Editing a minibinder against a nicotinate-nucleotide adenylyltransferase

Target sequence: MIFHYATKTGPIESGGCSMTQKLALLGGTFDPVHIGHLCMAEWVQQSLDLDRVLFVPAAVPPHKAHMITPAAQRLEMLQLAIAGNPGFEISQIELQREGPSYTLHTLQAMRQLLPVAELWWVIGLDSLLSLHSWYGYEQFPNYARLAVIPRPGALSLGADLDSYLASRLPAFVGHLDWVEMPRLEIASSAIRARLTQGLSCRYLLPPPVWEYLLAQGLYGARR

Starting binder: MSLYEWLDQVNPYDFQLDEKLIEEIVENQKEKGPLDPGKSNEELLEELRESLEEFLEILKKNQ

Predicted complex (target, then binder):
């Protein structure tokens, strides 16, 4: 489904235009950010004719902080990855919050910061299938639409998929947009494992992120 | 491993549910969010299993 797009407006809506900004929120740990994340953001922005995509890096529970790259380094890699693309931004809203990271709270906080924006939360089909177990999931449509990236071939399931979604997620009927994109089998966990083994991930990451990884020795990366 | 990362590894055409892996995913998600902390582990496990089984049946039906 395609929504009517809005003309981009400035912070004070100069020129007397009251057109609503359209923004996607792409959550993740980004440990590290990779080409798959950037492709998701690009396809979502273009397919839905959105003004911007905000990358929303996740906070880390304190007792697991040693298992995940510090937020400062994840932010640096994100900044390097999106440099030069005026359509991509980073929101630190989850990093600035204590406690568990519930998506409902992120959506509520974003609505307070951007009272008139149209928001899309980006997820894959697999996450959509478990969405009914998420804290406060019935309230999500009050704040955002879903931009859902299907697995290849999933949309060909047709009426069976539609019936499943209508039964399990009735609140999201009419609030979900499919965004097809090329299948990219890139995962941050696979990148981390490969680097730990001393193998290269040079072209799975933007060049500045790759160079940063090497300079910092992240994940065991070696020149 | 997050539920998101685990689902990316699942082969929907030749998948067999591994109860121990599902339990690990549920426990991980309760620590981080976004899963509902008001539901017991048993409720979350059943909901996830039921959802995955239904989706796998849809895939099998349409092969």
């Amino acid at each position: 489904m395609i929504f009517h797009y809005a003309t981009k407006t400035g912070p004070i809506e100069s020129g007397g235009c009251s057109m609503t900004q359209k923004l996607a929120l792409l959550g993740g740990t980004f440990d590290p950010v990779h080409i798959g994340h950037l492709c998701m953001a690009e396809w979502v922005q273009q397919s839905l004719d959105l003004d911007r995509v905000l990358f929303v890096p996740a906070a880390v529970p304190p007792h697991k902080a040693h298992m995940i790259t510090p937020a400062a380094q994840r932010l640096e890699m994100l900044q390097l990855a999106i440099a030069g693309n005026p359509g991509f931004e980073i929101s630190q809203i989850e990093l600035q919050r204590e406690g568990p990271s519930y998506t409902l709270h992120t959506l509520q906080a974003m609505r307070q910061l951007l009272p008139v924006a149209e928001l899309w939360w980006v997820i894959g089909l697999d996450s959509l299938l478990s969405l009914h177990s998420w804290y406060g999931y019935e309230q999500f449509p009050n704040y955002a639409r879903l931009a859902v990236i299907p697995r290849p071939g999933a949309l060909s399931l047709g009426a069976d998929l539609d019936s499943y979604l209508a039964s399990r997620l009735p609140a999201f009927v009419g609030h979900l947009d499919w965004v097809e994109m090329p299948r990219l089998e890139i995962a941050s966990s696979a990148i981390r494992a490969r680097l730990t083994q001393g193998l290269s991930c040079r072209y799975l990451l933007p060049p500045p992120v790759w160079e940063y990884l090497l300079a910092q020795g992240l994940y065991g990366a070696r020149r | 491993m997050s539920l998101y990362e685990w689902l990316d590894q699942v082969n929907p055409y030749d998948f067999q549910l591994d109860e121990k892996l599902i339990e690990e995913i549920v426990e991980n998600q309760k620590e981080k969010g976004p899963l509902d902390p008001g539901k017991s582990n048993e409720e979350l496990l059943e909901e996830l299993r039921e959802s995955l089984e239904e989706f796998l049946e849809i895939l099998k039906k349409n092969q």

The target was a probable nicotinate-nucleotide adenylyltransferase from the Cyanobacteriota/Melainabacteria group, and the binder had 63 residues in three helices. Its second helix ended beside target Pro61, His63 and Lys64. The loop that followed made backbone hydrogen bonds to target Ser133 and Tyr135 and leaned on Tyr102 and Trp134. Its third helix covered a hydrophobic patch formed by target Leu125, Leu129, Leu157 and Tyr164, bordered by His132, Asp160 and Arg168.

All structures and effects on binding described here were computed, not measured in a laboratory. Each design was made from, and compared with, the best so far, called the reference. Edited residues always belong to the binder, and their contact partners to the target.

The first design carried Pro37Tyr/Glu54Phe. Pro37, in the loop, had rested against target Tyr102 and Tyr135, while Glu54, in the third helix, had lain on Tyr164 and formed a salt bridge with Arg168. The design was inferior by the score and was dropped. It could not be placed confidently on the target. Losing a rigid loop residue or a charge pair could each have been responsible.

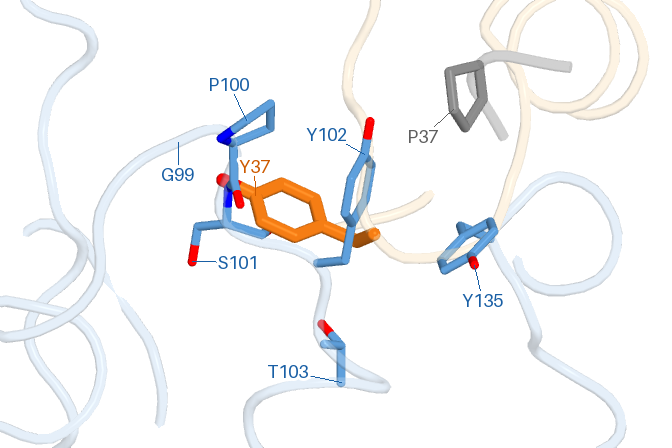
Pro37Tyr laid onto the earlier pose near target Tyr102 and Tyr135, with the old side chain gray, the new one orange and target residues blue. Only one of the repeated predictions is pictured each time, with dashes for its possible hydrogen bonds; the text counts only contacts that most of the models share.

Next came Lys32Met/Leu35Phe. Lys32, in the second helix, had touched target Pro61 and made a backbone hydrogen bond with Ser101, and Leu35, in the loop, had touched Ser133. This design was far superior by the score and became the reference. The pose shifted: Met32 kept the lysine's contacts and added target Ile68, Phe35 spread across Ser130, Ser133 and Trp134, and binder Leu44 reached Ser133. An uncharged chain probably suited the nonpolar proline and isoleucine, and the ring covered more surface, but the two contributions could not be separated.

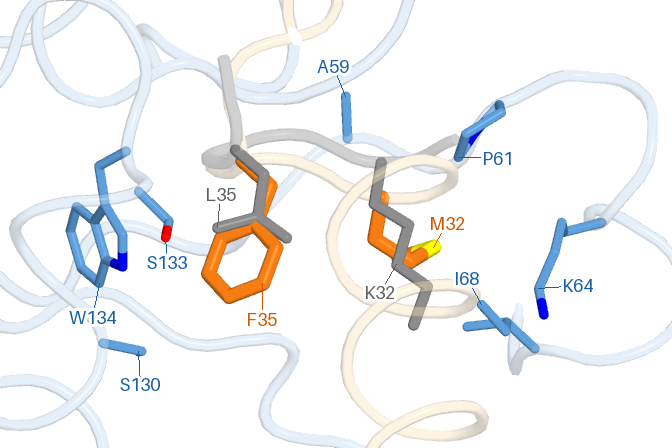
Lys32Met/Leu35Phe among target Pro61, Ile68, Ser130, Ser133 and Trp134.

Glu31Gln/Asn62Met changed two polar contacts. Glu31, in the second helix, had a salt bridge with target Lys64, and Asn62, at the end of the third, touched Leu157 and hydrogen-bonded to Asp160. The result was expected to be a weaker binder and was set aside. Gln31 still hydrogen-bonded to Lys64. Met62 met target Gly153, Ala154 and Leu157, but neither it nor binder Ile58 held Asp160. The extra nonpolar contact apparently did not repay the lost polar interactions.

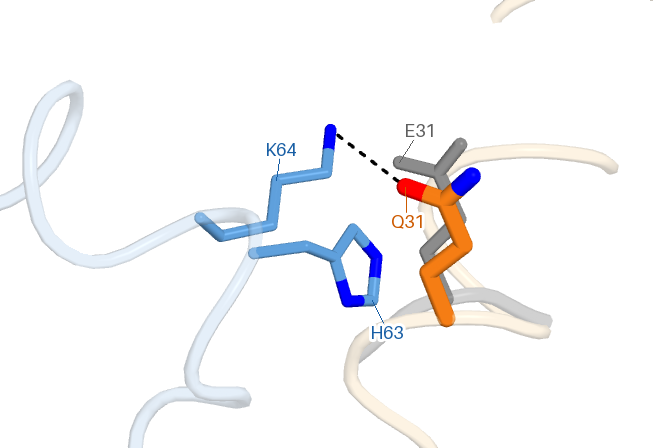
Glu31Gln beside target His63 and Lys64.

Leu7Phe/Leu48Ile/Ser51Asn involved the first and third helices. The backbone of Leu7 had bonded to target Arg151, Leu48 had touched Ser130, and Ser51 had hydrogen-bonded to Tyr164 and the backbone of Leu129. By the score this design was far inferior, and the reference stood. Phe7 lay against Asp126 without the Arg151 bond, and Ile48 stayed on Ser130. Asn51 kept the Leu129 bond but exchanged the one to Tyr164 for bonds to His132 and Arg168, while binder Glu54 lost its salt bridge to that arginine. The larger amide may have disturbed a network that fitted serine, though the other edits could share the blame.

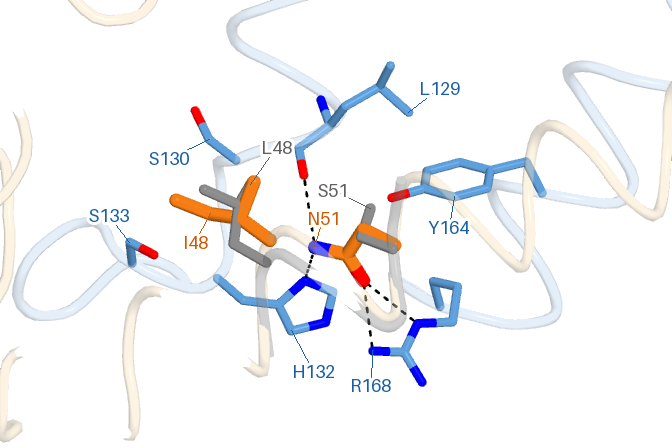
Leu48Ile/Ser51Asn with target Leu129, Ser130, His132, Tyr164 and Arg168.

The following design was Phe35Leu/Glu47Tyr. Phe35 had covered target Ser130, Ser133 and Trp134, and Glu47, in the third helix, had lain against His132 and hydrogen-bonded to it and Ser133. This was expected to be a much weaker binder and was discarded. No reliable pose emerged. Plausibly the loop missed its aromatic ring, or tyrosine was too bulky beside target His132.

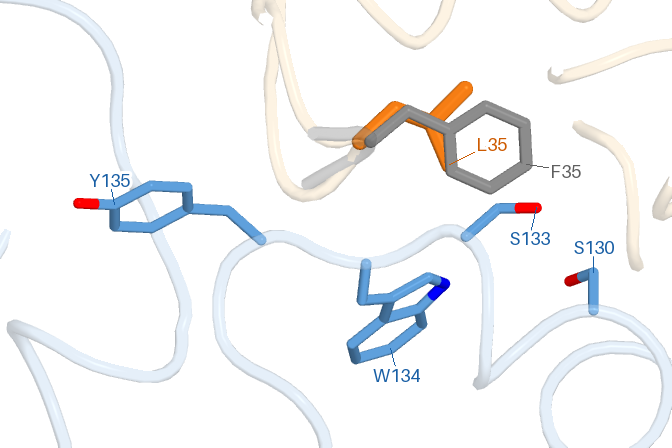
Phe35Leu near target Ser130, Ser133, Trp134 and Tyr135.

Pro34Leu/Glu47His paired another replacement of that glutamate with an edit at loop residue Pro34, which had sat on target Trp134 and bonded backbone to backbone with Tyr135. The design was about level by the score, so the reference was retained. Leu34 reproduced the proline's contacts, and His47 still touched His132 and bonded to Ser133. This suggested that position 47 could do without a negative charge if those contacts survived.

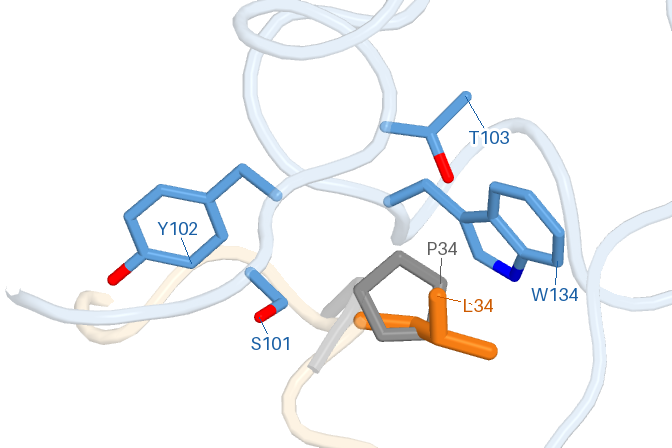
Pro34Leu near target Tyr102 and Trp134.

Lys30Trp/Pro37Trp introduced two large rings. Lys30, in the second helix, had only grazed target Pro100, whereas Pro37 was seated against Tyr102 and Tyr135. The design proved far inferior by the score and was not kept. Its placement was uncertain, as with Pro37Tyr. An aromatic residue at 37 may not fit against the two tyrosines, although neither edit was tested alone.

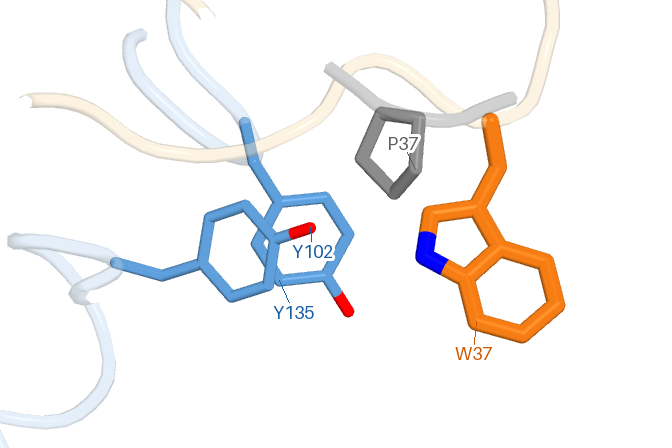
Pro37Trp laid onto the earlier pose, with target Tyr102 and Tyr135.

Asn11Asp/Asn41Arg altered two residues without any persistent target contact, one in the loop after the first helix and one in the third helix. The design was expected to be a stronger binder and became the reference. Neither new side chain engaged the target steadily, and binder Leu44 eased away from Ser133. The contacts did not explain the gain.

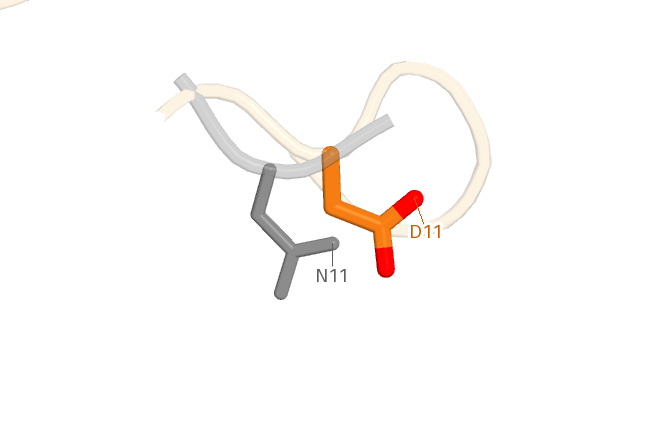
Asn11Asp, with no target residue near enough to be drawn.

In Pro37Ser/Glu47Lys, the residues replaced were the proline on target Tyr102 and Tyr135 and the glutamate on His132 and Ser133. A much weaker binder was predicted, and the edits were abandoned. The binder had no dependable placement. Serine may have loosened the loop, which would mean that proline's constraint mattered as well as its size. Lysine may also have failed to supply the contacts that glutamate and histidine shared.

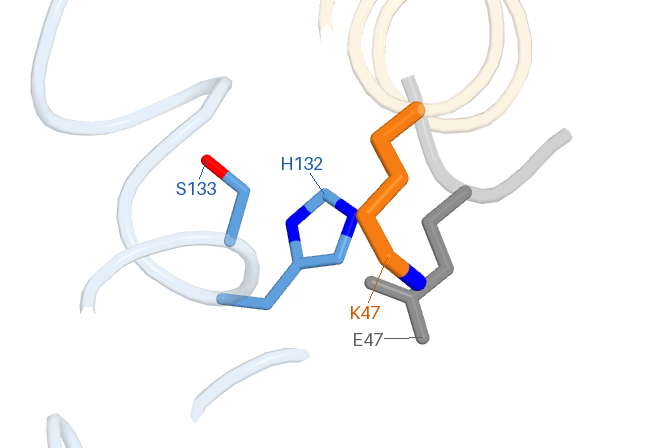
Glu47Lys beside target His132 and Ser133.

Met32Lys/Arg41Gln revisited two edited positions. Met32 had been touching target Pro61 and Ile68 and bonding through its backbone to Ser101, while Arg41 had no regular partner. This design was far inferior by the score, so both residues stayed. Neither Lys32 nor Gln41 held a steady contact, and binder Phe55 came off target Leu125. Together with the earlier gain, that pointed to a preference for a nonpolar side chain at 32, though an effect at 41 could not be excluded.

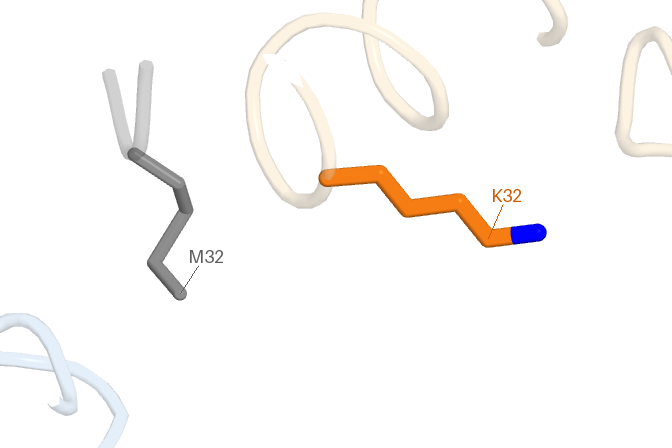
Met32Lys, with the old binder laid onto the new pose and no target residue close enough to draw.

Glu5Asp/Leu48Tyr changed two lightly engaged residues: Glu5, in the first helix, brushed target Ala187, and Leu48 by now only skimmed Ser130. The design was expected to be a weaker binder and was passed over. Tyr48 settled against Ser130, but Asp5 sat close to target Glu185. Repulsion between those acids, or the bulk of the tyrosine, may have outweighed the added packing.

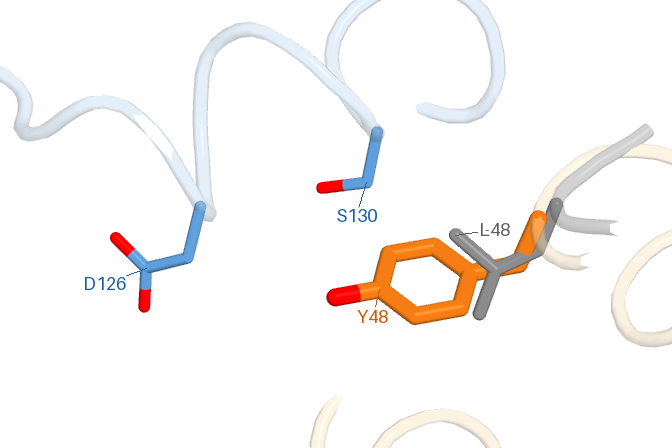
Leu48Tyr near target Asp126 and Ser130.

Then came Asp36Glu/Ile58Gln. Asp36, in the loop, had touched target Tyr135 and made a backbone bond with Ser133, and Ile58, in the third helix, had nestled among Leu157, Asp160 and Tyr164. It was inferior by the score, leaving the reference unchanged. Glu36 kept the backbone bond but left Tyr135, and Gln58 touched Ser163 and Tyr164 only. A polar amide was probably a poor substitute for isoleucine on the hydrophobic patch.

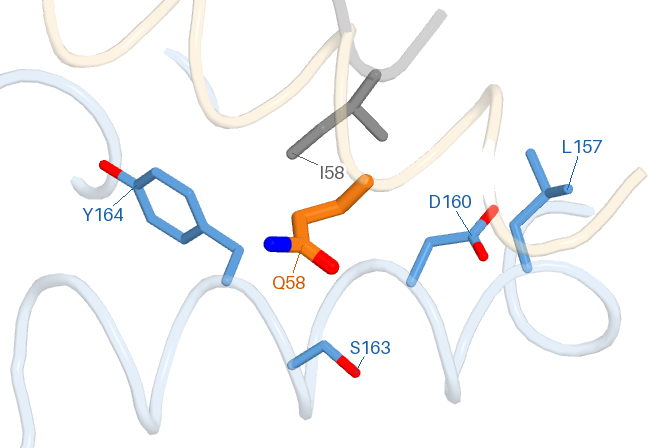
Ile58Gln among target Leu157, Asp160, Ser163 and Tyr164.

Another design combined Pro12Leu/Glu31Ala/Pro34Met. Pro12, in the first loop, had no lasting contact, Glu31 hydrogen-bonded to target His63 and paired with Lys64, and Pro34 lay on Trp134 with its backbone bonded to Tyr135. The design was superior by the score and became the reference. Leu12 had no steady partner either, Met34 preserved the proline's contacts, and Ala31 merely grazed target Pro61 and Lys64. Binder Met32 left target Pro61 and Ile68, while binder Leu3 and Tyr4 gained contact with Leu125, and binder Ile25 with Asp126. The salt bridge was evidently dispensable here. The benefit may have come from the redistributed packing, but no single edit could be credited.

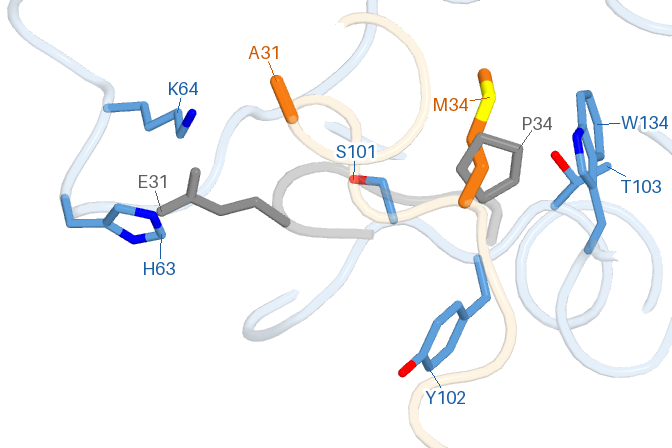
Glu31Ala/Pro34Met with target His63, Lys64, Tyr102 and Trp134.

Leu44Asp/Glu57Lys lay within the third helix, where Leu44 made slight contact with target Ser133 and Glu57 had no consistent partner. The design was expected to be a much weaker binder and was rejected. Asp44 gained a hydrogen bond to Ser133 and Lys57 found no stable contact, while binder Phe55 lost its packing against Leu161, and binder Asn62 against Asp160. Stripping water from a carboxylate may have cost more than the new bond returned, though the contacts hardly accounted for so large a drop.

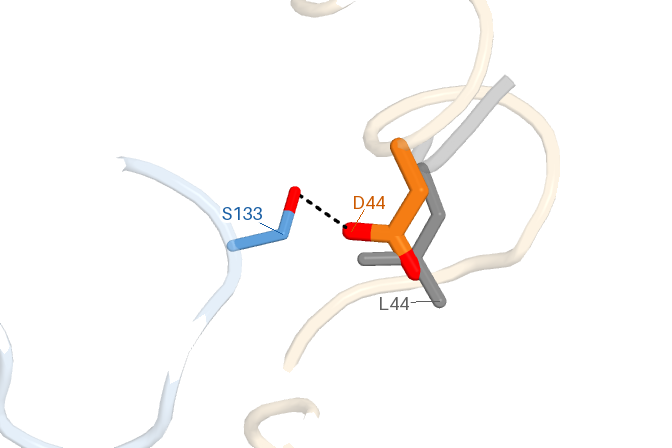
Leu44Asp beside target Ser133.

Lys39Ser/Asn62Tyr replaced a loop lysine that brushed target His132 and Ser133 and the asparagine that hydrogen-bonded to Asp160. It was inferior by the score and was not carried forward. Ser39 had no steady contact, and Tyr62 lay on Ser156 and Leu157. Binder Lys61 picked up a salt bridge with Asp160, but binder Phe35 lost Ser130 and binder Pro37 lost Tyr135. As with methionine, a larger residue at 62 gave up the Asp160 hydrogen bond, which may have contributed alongside the reduced loop packing.

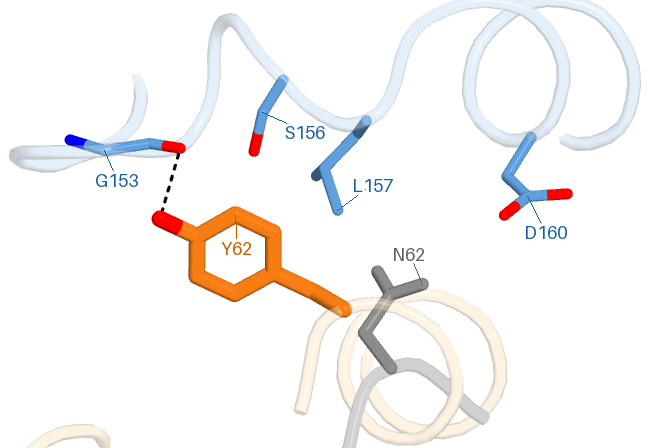
Asn62Tyr near target Ser156, Leu157 and Asp160.

The best design overall therefore carried Asn11Asp/Pro12Leu/Glu31Ala/Lys32Met/Pro34Met/Leu35Phe/Asn41Arg. It was far superior to the start by the score, and its interface was predicted with confidence.

Final binder: MSLYEWLDQVDLYDFQLDEKLIEEIVENQKAMGMFDPGKSREELLEELRESLEEFLEILKKNQ

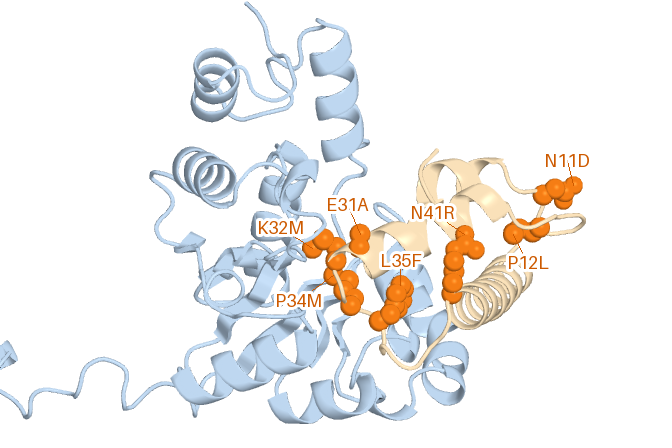
The whole final complex, with the target pale blue, the binder pale orange and side chains that differ from the start as orange spheres.

For this target, the predictions favored a binder loop whose backbone, at positions 34 and 36, paired with target Tyr135 and Ser133. Around those bonds they favored a nonpolar methionine at 32, which finally rested on target Thr29, an aromatic ring at 35 against Trp134, and proline at 37 against the two tyrosines. Position 34 accepted proline, leucine or methionine. In the first helix of the best design, Leu3 and Tyr4 covered target Leu125, and Asp8 paired with Arg151 and Arg183, although none of the three was varied.

Along the binder's third helix, the predictions favored hydrophobic Phe55, Ile58 and Leu59 over the target's leucine-rich patch, flanked by well-matched polar residues: glutamate or histidine at 47 for His132 and Ser133, a small serine at 51 for Leu129 and Tyr164, glutamate at 54 for Arg168, and asparagine at 62 for Asp160. Because edits always came in groups, the warnings are inferences, but the predictions argued against replacing Pro37, putting a charge at 32 or 44, placing tyrosine or lysine at 47, making 58 polar, or enlarging 51 or 62.